# Fitting a nanobody to a basic surface of YigI

A protein surface rich in arginine and lysine poses a chemical problem. Its charged groups are well solvated, so a binder must replace any water it displaces while accommodating long, flexible side chains. Such a site, formed by strands and loops, was the subject here. The target was the medium/long-chain acyl-CoA thioesterase YigI from Acidobacteriota, and the binder was a nanobody.

Target sequence: MPFEHKLNLRVARKHSDGVTVHFALRPEYLNLTGVLHGGVTASIADEAAWHAIENRFGYGARKSTTTEMKVNYLRPIGGKKVIARAYLLRAGATLCVSRVDIYDDRKNLSAIAIVTYMLL

Starting nanobody: QVQLVESGGGLVQPGGSLRLSCAASGSISGIDEIGWYRQAPGEQRESVASMDSDGDTDYADSVKGRFTISRDNAKNTVALQMNSLKPEDTAVYYCHANVLDGYGWVDYWGQGTQVTVSS

Computed backbone of the complex, before any changes:
């Protein structure tokens, strides 16, 4: 099973400027203190940005790959799900830049990311 | 387990109105989103309207301004008020719920109700 399928996601909303994606948390996503592992948070940001790109171009229309990502962790994440709102800020000829706002299941802003994809 | 039962479909003239209702029962506390899909003959099933657990709504562009989704928490029902109906709205309408069940997403579907808009 590809790693993306292990992230346990669904696209909850499609917007003109991006997507909202819901991720169901699993125990294996947690760090030693019982909160969401920061690496899983980064993977959530990456996947949400990818969905924003696919929503813009059509799923499967263009191959792309992540070239850069910065994540700022604002709050520990617990609970049952994570809500990621991805905004496709720029869809250039080669590069796509997205902002991803990551919320816990109480809607607290818990991480932010800037994610850059290269269209192949 | 979630059970969804639709009602309110039927035959209506263009420009008319119908109100669809969906009663949800079973383990409904995990419903993350509930709403309506439709499928016309020979077409793929498409989202029409949805409401998340916070009451935020979303609509297909083709129905905005004509259809309204609403929820009655006392009866555990969700409704679709369909106004200004057009022949292209003819389809089987399905109630749909996406439920976080334990650690996984599960989709539940009603059996569907036929809406026919004919001149």
């Amino acid at each position: 099973m590809p790693f993306e399928h292990k992230l346990n996601l669904r696209v909850a909303r499609k917007h003109s400027d991006g997507v909202t994606v819901h991720f169901a948390l699993r125990p294996e996503y947690l760090n030693l203190t019982g909160v969401l592992h920061g690496g899983v948070t980064a993977s959530i940001a990456d996947e949400a940005a990818w969905h924003a790109i696919e929503n813009r171009f059509g799923y499967g229309a263009r191959k792309s790959t992540t070239t850069e990502m910065k994540v700022n962790y604002l709050r520990p994440i617990g609970g049952k799900k994570v809500i990621a709102r991805a905004y496709l800020l720029r869809a250039g000829a080669t590069l796509c830049v997205s902002r991803v706002d990551i919320y816990d299941d109480r809607k607290n802003l818990s991480a932010i990311a800037i994610v850059t994809y290269m269209l192949l | 387990q979630v059970q969804l039962v639709e009602s309110g479909g039927g035959l209506v003239q263009p420009g008319g109105s119908l109100r669809l209702s969906c009663a949800a029962s079973g383990s409904i506390s995990g419903i993350d989103e509930i709403g309506w899909y439709r499928q016309a003959p020979g077409e793929q099933r498409e989202s029409v309207a949805s409401m998340d657990s916070d009451g935020d709504t979303d609509y297909a562009d083709s129905v905005k301004g004509r259809f309204t989704i609403s929820r009655d928490n006392a009866k555990n029902t969700v409704a679709l008020q369909m106004n200004s109906l057009k022949p292209e709205d003819t389809a089987v309408y399905y109630c749909h719920a996406n439920v976080l069940d334990g650690y996984g997403w599960v989709d539940y579907w009603g059996q569907g109700t036929q809406v026919t808009v004919s001149s």

Every structure and binding effect described here was a computational prediction, not a measurement. Residues were numbered sequentially along each chain, without an antibody numbering scheme. All mutations were in the nanobody, and each design was built on and compared with the parent sequence, meaning the best one so far.

## E33S/L100M/Y103F

In the starting nanobody, E33 in CDR1 formed salt bridges with target R10 and R13. In CDR3, L100 lay against target K80, while Y103 rested on target R26 and P27 and hydrogen-bonded through its backbone to target N8. Put simply, E33S/L100M/Y103F was predicted to make the binder stick less tightly. No reliable pose emerged. Removing a carboxylate beside arginines was a plausible cost, though the mutations were not separated.

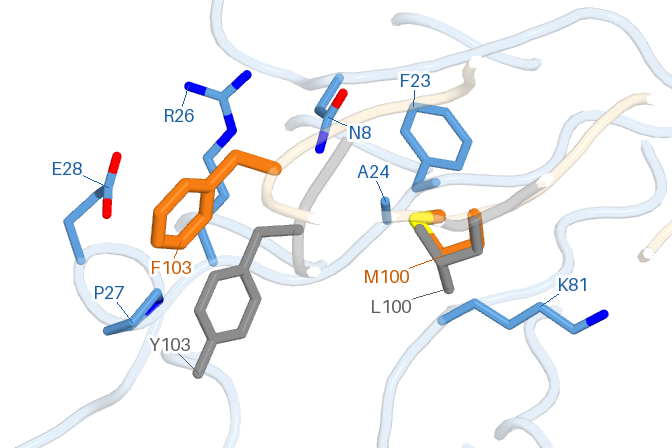
L100M and Y103F, laid onto the earlier pose near target N8, R26, P27 and K81, with old side chains gray, new ones orange and target residues blue. Only one of the repeated predictions is pictured each time, with dashes for its possible hydrogen bonds; the text counts only contacts that most of the models share.

## N98T

N98 in CDR3 lay against target R10 and hydrogen-bonded to it. The computed verdict on N98T was that it stabilized binding, and it became the parent sequence. Threonine only grazed R10, which exchanged its salt bridge with binder E33 for one with binder D107. The backbone of binder Y103 also gained a hydrogen bond to target R26. The benefit may have come from this rearrangement.

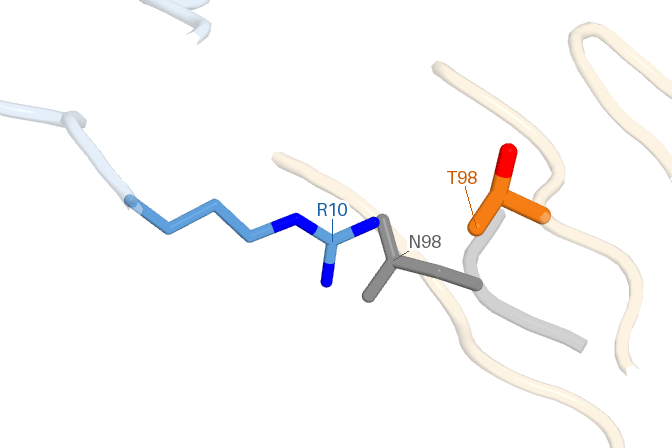
N98T beside target R10.

## D54V/L100F/G104A

D54 in CDR2 paired with target K107, L100 rested on target K80 and K81, and G104 in CDR3 brushed target N8 and A24. When introduced together, D54V/L100F/G104A severely impaired predicted binding. The complex could not be modelled with confidence. Valine offered lysine no polar partner, and phenylalanine may have fitted poorly.

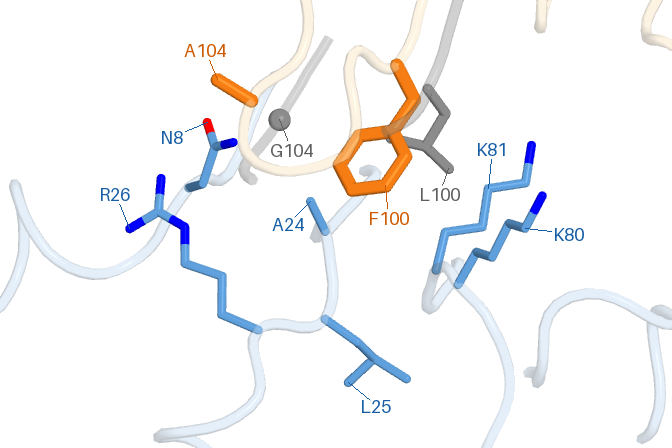
L100F and G104A near target N8, A24, K80 and K81.

## D52Y/L100M/D107Y

Binder D52 in CDR2 and D107 in CDR3 formed salt bridges with target K107 and R10, respectively, while L100 lay on target K80 and K81. The D52Y/L100M/D107Y variant was predicted to perform far worse than the parent sequence. Its placement was uncertain, but trading acids for bulky neutral rings probably suited this basic surface badly.

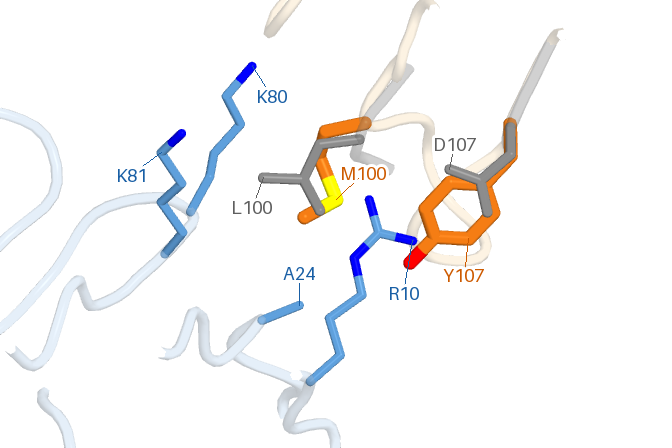
L100M and D107Y, laid onto the earlier pose near target R10, K80 and K81.

## G102D/Y103R/V106L

Within CDR3, G102 grazed target L25, R26 and P27, the Y103 backbone bonded to target N8 and R26, and V106 made no lasting contact. G102D/Y103R/V106L was expected to loosen the binder's grip. The nanobody adopted a different pose, with D102 near the like-charged target D17 and neither R103 nor L106 engaged. An arginine near target R26 may have disfavored the original pose.

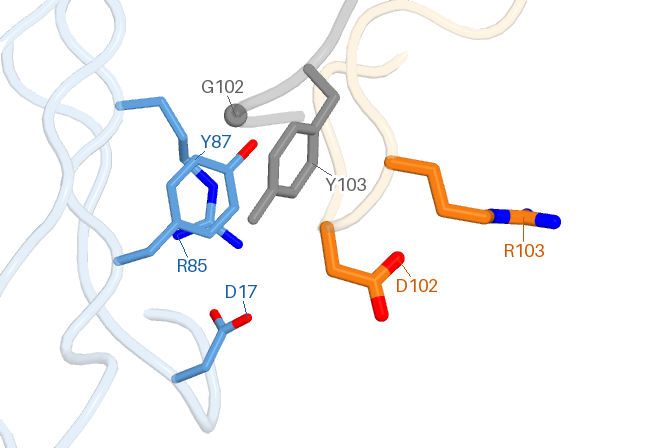
G102D and Y103R near target D17, R85 and Y87, with the old binder laid onto the new pose.

## E33D/I34M/Y103P

E33 now only brushed target H22 and K81, its CDR1 neighbor I34 had no steady contact, and Y103 retained its backbone bonds. In the calculations, E33D/I34M/Y103P proved strongly destabilizing for binding, leaving no trustworthy pose. Proline was a reasonable suspect, since it lacks an amide hydrogen and restricts the backbone.

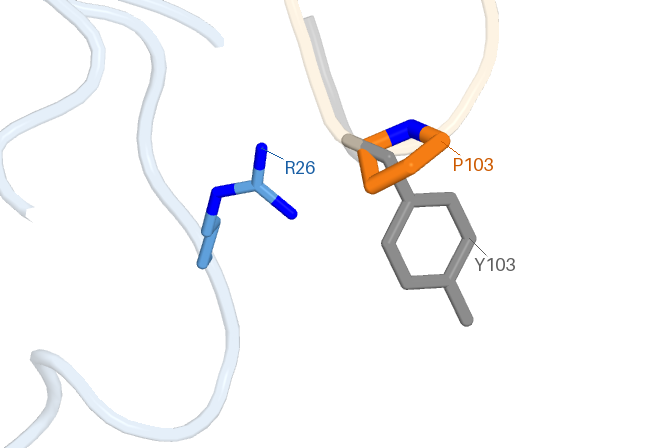
Y103P beside target R26.

## Y103H/G104N/W105D

Next to Y103 and the lightly touching G104, W105 in CDR3 spread across target N8, R10, H22, F23 and A24. Introducing Y103H/G104N/W105D greatly weakened predicted binding. No convincing pose remained. The likeliest cause was losing the broad indole ring, whose packing a small aspartate could hardly replace.

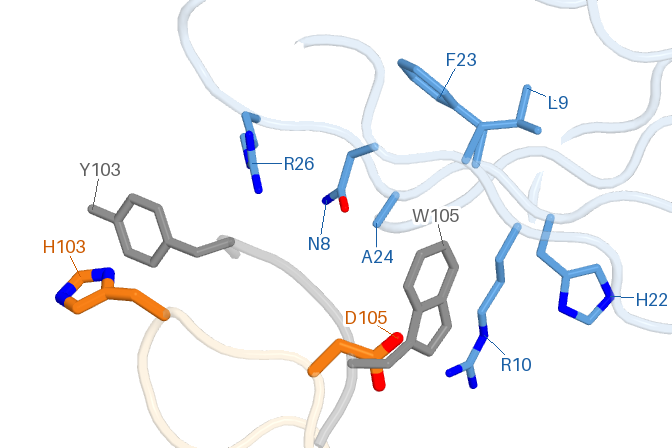
W105D and Y103H, laid onto the earlier pose near target N8, R10, H22, F23, A24 and R26.

## E33D/D58R/G102D/Y103R

D58 in CDR2 lay against target R13 and formed a salt bridge with it, while E33, G102 and Y103 sat as before. The E33D/D58R/G102D/Y103R variant fared worse than the parent sequence in the prediction. In a different pose, binder D33, R58 and D102 paired with target K107, D105 and R85, respectively, and R103 found no partner. Binder R58 also approached target R106, and D102 approached target D17, so repulsion may have offset the new salt bridges.

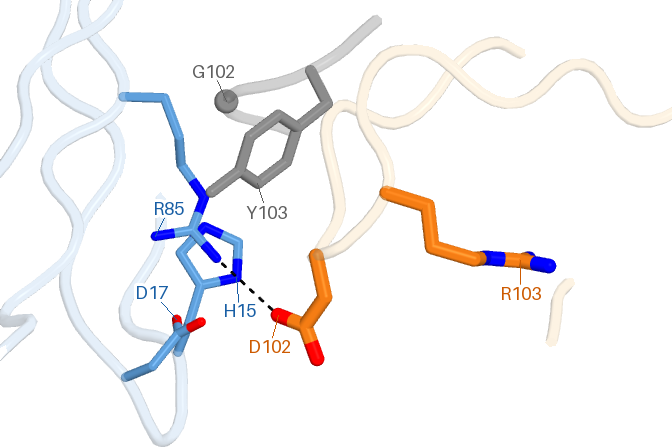
G102D and Y103R near target H15, D17 and R85, with the old binder laid onto the new pose.

## S50E/D56Y/G102Q/Y103P

In CDR2, S50 hydrogen-bonded to target R13 and D56 paired with target K107, while G102 and Y103 lay by target R26. In short, S50E/D56Y/G102Q/Y103P was predicted to make the binder hold far less tightly. The pose was unresolved. Proline again came under suspicion, although the CDR2 mutations could also have contributed.

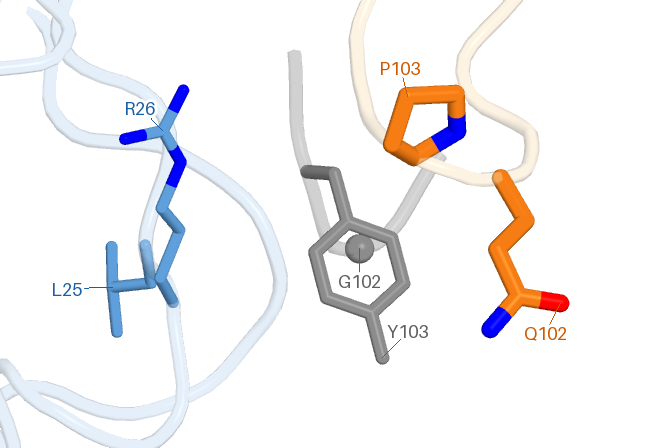
G102Q and Y103P, laid onto the earlier pose near target L25 and R26.

## T57S

T57 in CDR2 had no persistent contact with the target. T57S was computed to be about neutral for binding and was not kept. Serine stayed equally unengaged, so the missing methyl group probably mattered little.

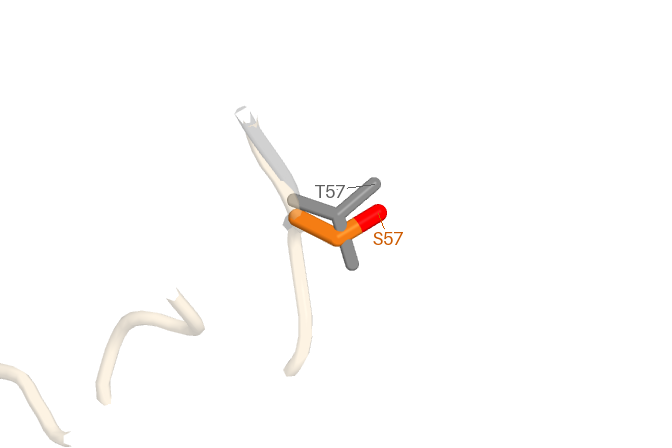
T57S, with no target residue close enough to draw.

## D58N

D58 met target R13 through both packing and charge. On its own, D58N had little effect on predicted binding and was set aside. Asparagine kept the packing without the salt bridge. As the pose shifted, binder D32 and E33 paired with target R10, perhaps compensating for this and other lost contacts.

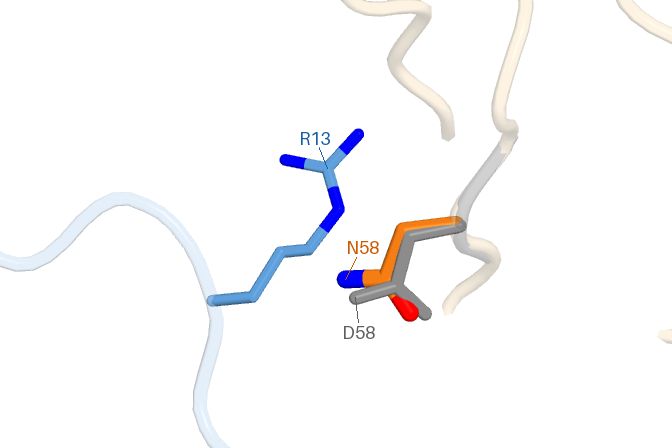
D58N beside target R13, with the old binder laid onto the new pose.

## S50L/D54T/Y103I

S50 bonded to target R13, D54 to target K107, and the Y103 backbone to target N8 and R26. The S50L/D54T/Y103I variant was predicted to perform on par with the parent sequence, which stayed in place. Leucine lay against R13, threonine hydrogen-bonded to K107, and isoleucine preserved the backbone bond to N8. Each apparently offered an adequate substitute, suggesting that position 103 did not need a ring.

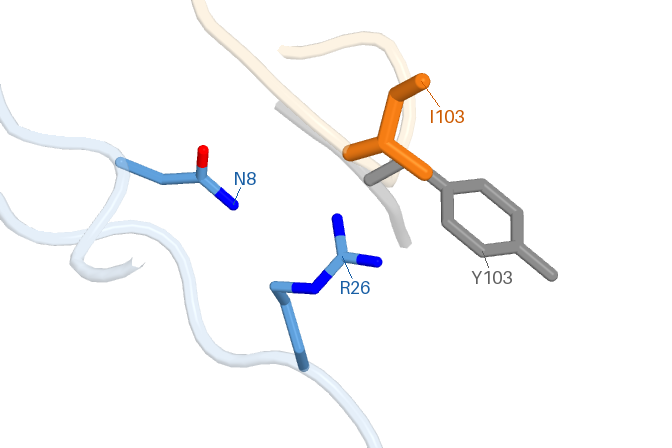
Y103I near target N8 and R26.

## D32K/D56E/G104V

D32 in CDR1 paired with target K81, D56 paired with target K107, and G104 skimmed target N8 and A24. D32K/D56E/G104V was expected to leave the binder much less firmly attached. No dependable pose was found. The charge reversal was the most plausible culprit, since it would set lysine against lysine.

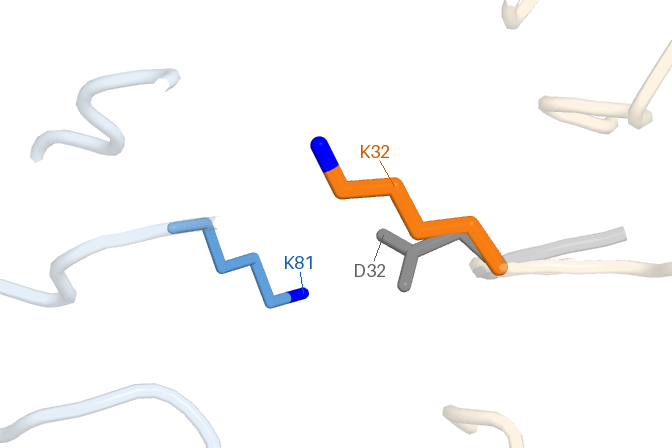
D32K, laid onto the earlier pose beside target K81.

## G104R

G104, lacking a side chain, made only glancing contact with target N8 and A24. The predicted verdict on G104R was roughly neutral, and it was not carried forward. Arginine merely grazed N8, while gains and losses elsewhere seemed to balance. The position apparently had room for a large residue.

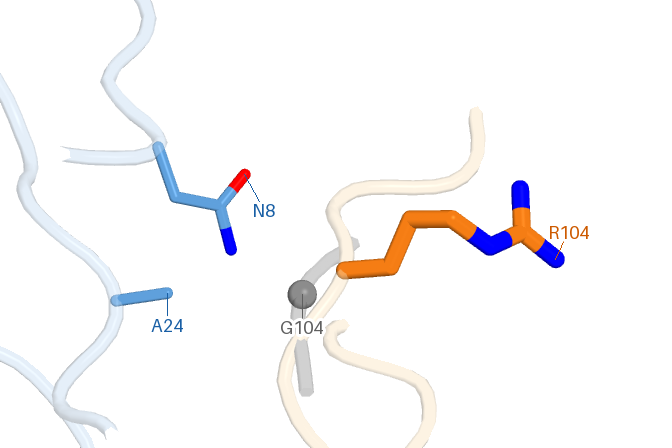
G104R near target N8 and A24.

## T98I

T98 sat just within reach of target R10. Introducing T98I left predicted binding about the same, so threonine stayed. Isoleucine settled against R10, and a shifted pose brought binder D32 and E33 to that arginine but broke salt bridges from CDR2. The tolerance suggested that the hydroxyl was dispensable.

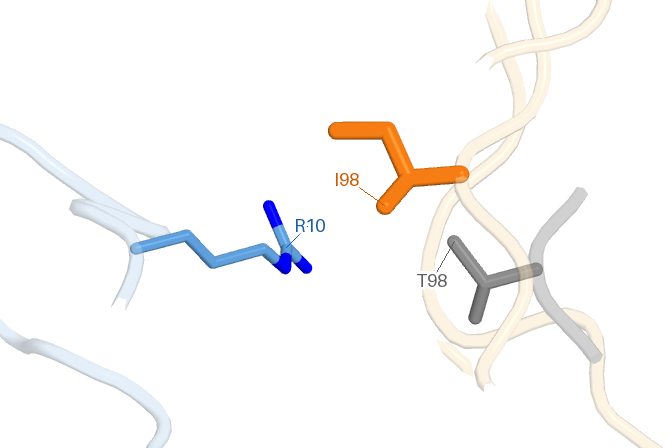
T98I beside target R10.

## E33D/D58N/G104Y

E33 lightly touched target H22 and K81, D58 paired with target R13, and G104 skimmed target N8 and A24. The E33D/D58N/G104Y variant outperformed the parent sequence in the prediction and replaced it. In a shifted pose, D33 took over the salt bridge to R13, N58 lay against that arginine, and Y104 rested on target R26. Binder D32 gained bonds to target R10 and H22, while D52 and D56 released target K107. Since D58N alone had been neutral, the gain probably involved the shorter acid, the new ring or the combination.

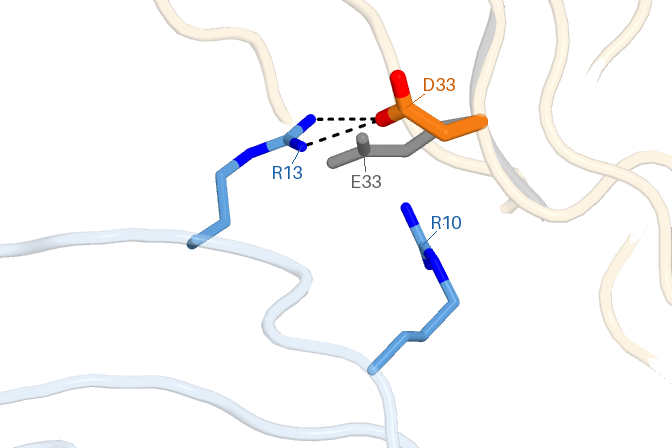
E33D near target R10 and R13, with the old binder laid onto the new pose.

## I34M/T57S/G102D/Y103G

I34, T57 and G102 had no steady contacts in the new parent sequence. Y103 rested on target R26 and P27 and bonded through its backbone to target N8 and R26. Put simply, I34M/T57S/G102D/Y103G was predicted to make the binder stick more tightly, and it was kept. G103 retained the bond to N8, S57 grazed target R13, and M34 and D102 stayed unengaged. Binder D52 gained a salt bridge to R13, and N58 a hydrogen bond. Glycine's flexibility may have helped the binder settle, but no single mutation could be credited.

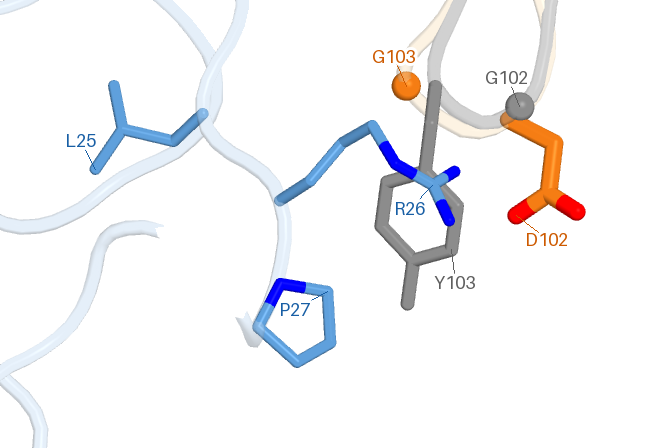
Y103G and G102D near target L25, R26 and P27.

## What the predictions favored at this site

The best design carried E33D/I34M/T57S/D58N/N98T/G102D/Y103G/G104Y. It was predicted to bind far better than the starting nanobody, with moderate confidence in its interface.

Final nanobody: QVQLVESGGGLVQPGGSLRLSCAASGSISGIDDMGWYRQAPGEQRESVASMDSDGDSNYADSVKGRFTISRDNAKNTVALQMNSLKPEDTAVYYCHATVLDDGYWVDYWGQGTQVTVSS

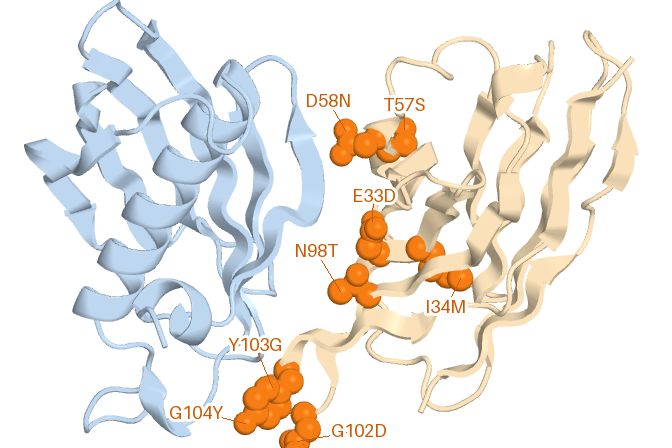
The final complex, with the target pale blue, the binder pale orange and side chains that differ from the start as orange spheres.

The predictions favored acidic and polar groups facing the basic residues. Binder D32 engaged target R10, K81 and H22, while binder D33, D52, S50 and N58 surrounded target R13. Position 54 met target K107 with an acid, although a hydroxyl also appeared acceptable.

In CDR3, the models favored broad aromatic packing from W105, a tyrosine at 104 against target R26, leucine at 100 against target K80, and threonine or isoleucine at 98 beside target R10. Position 103 seemed to matter mainly for its backbone bond to target N8.

The changes to avoid, all inferred from combined mutations, were lysine at 32, arginine at 58, proline or arginine at 103, loss of W105, and replacing interface aspartates with hydrophobic or aromatic side chains.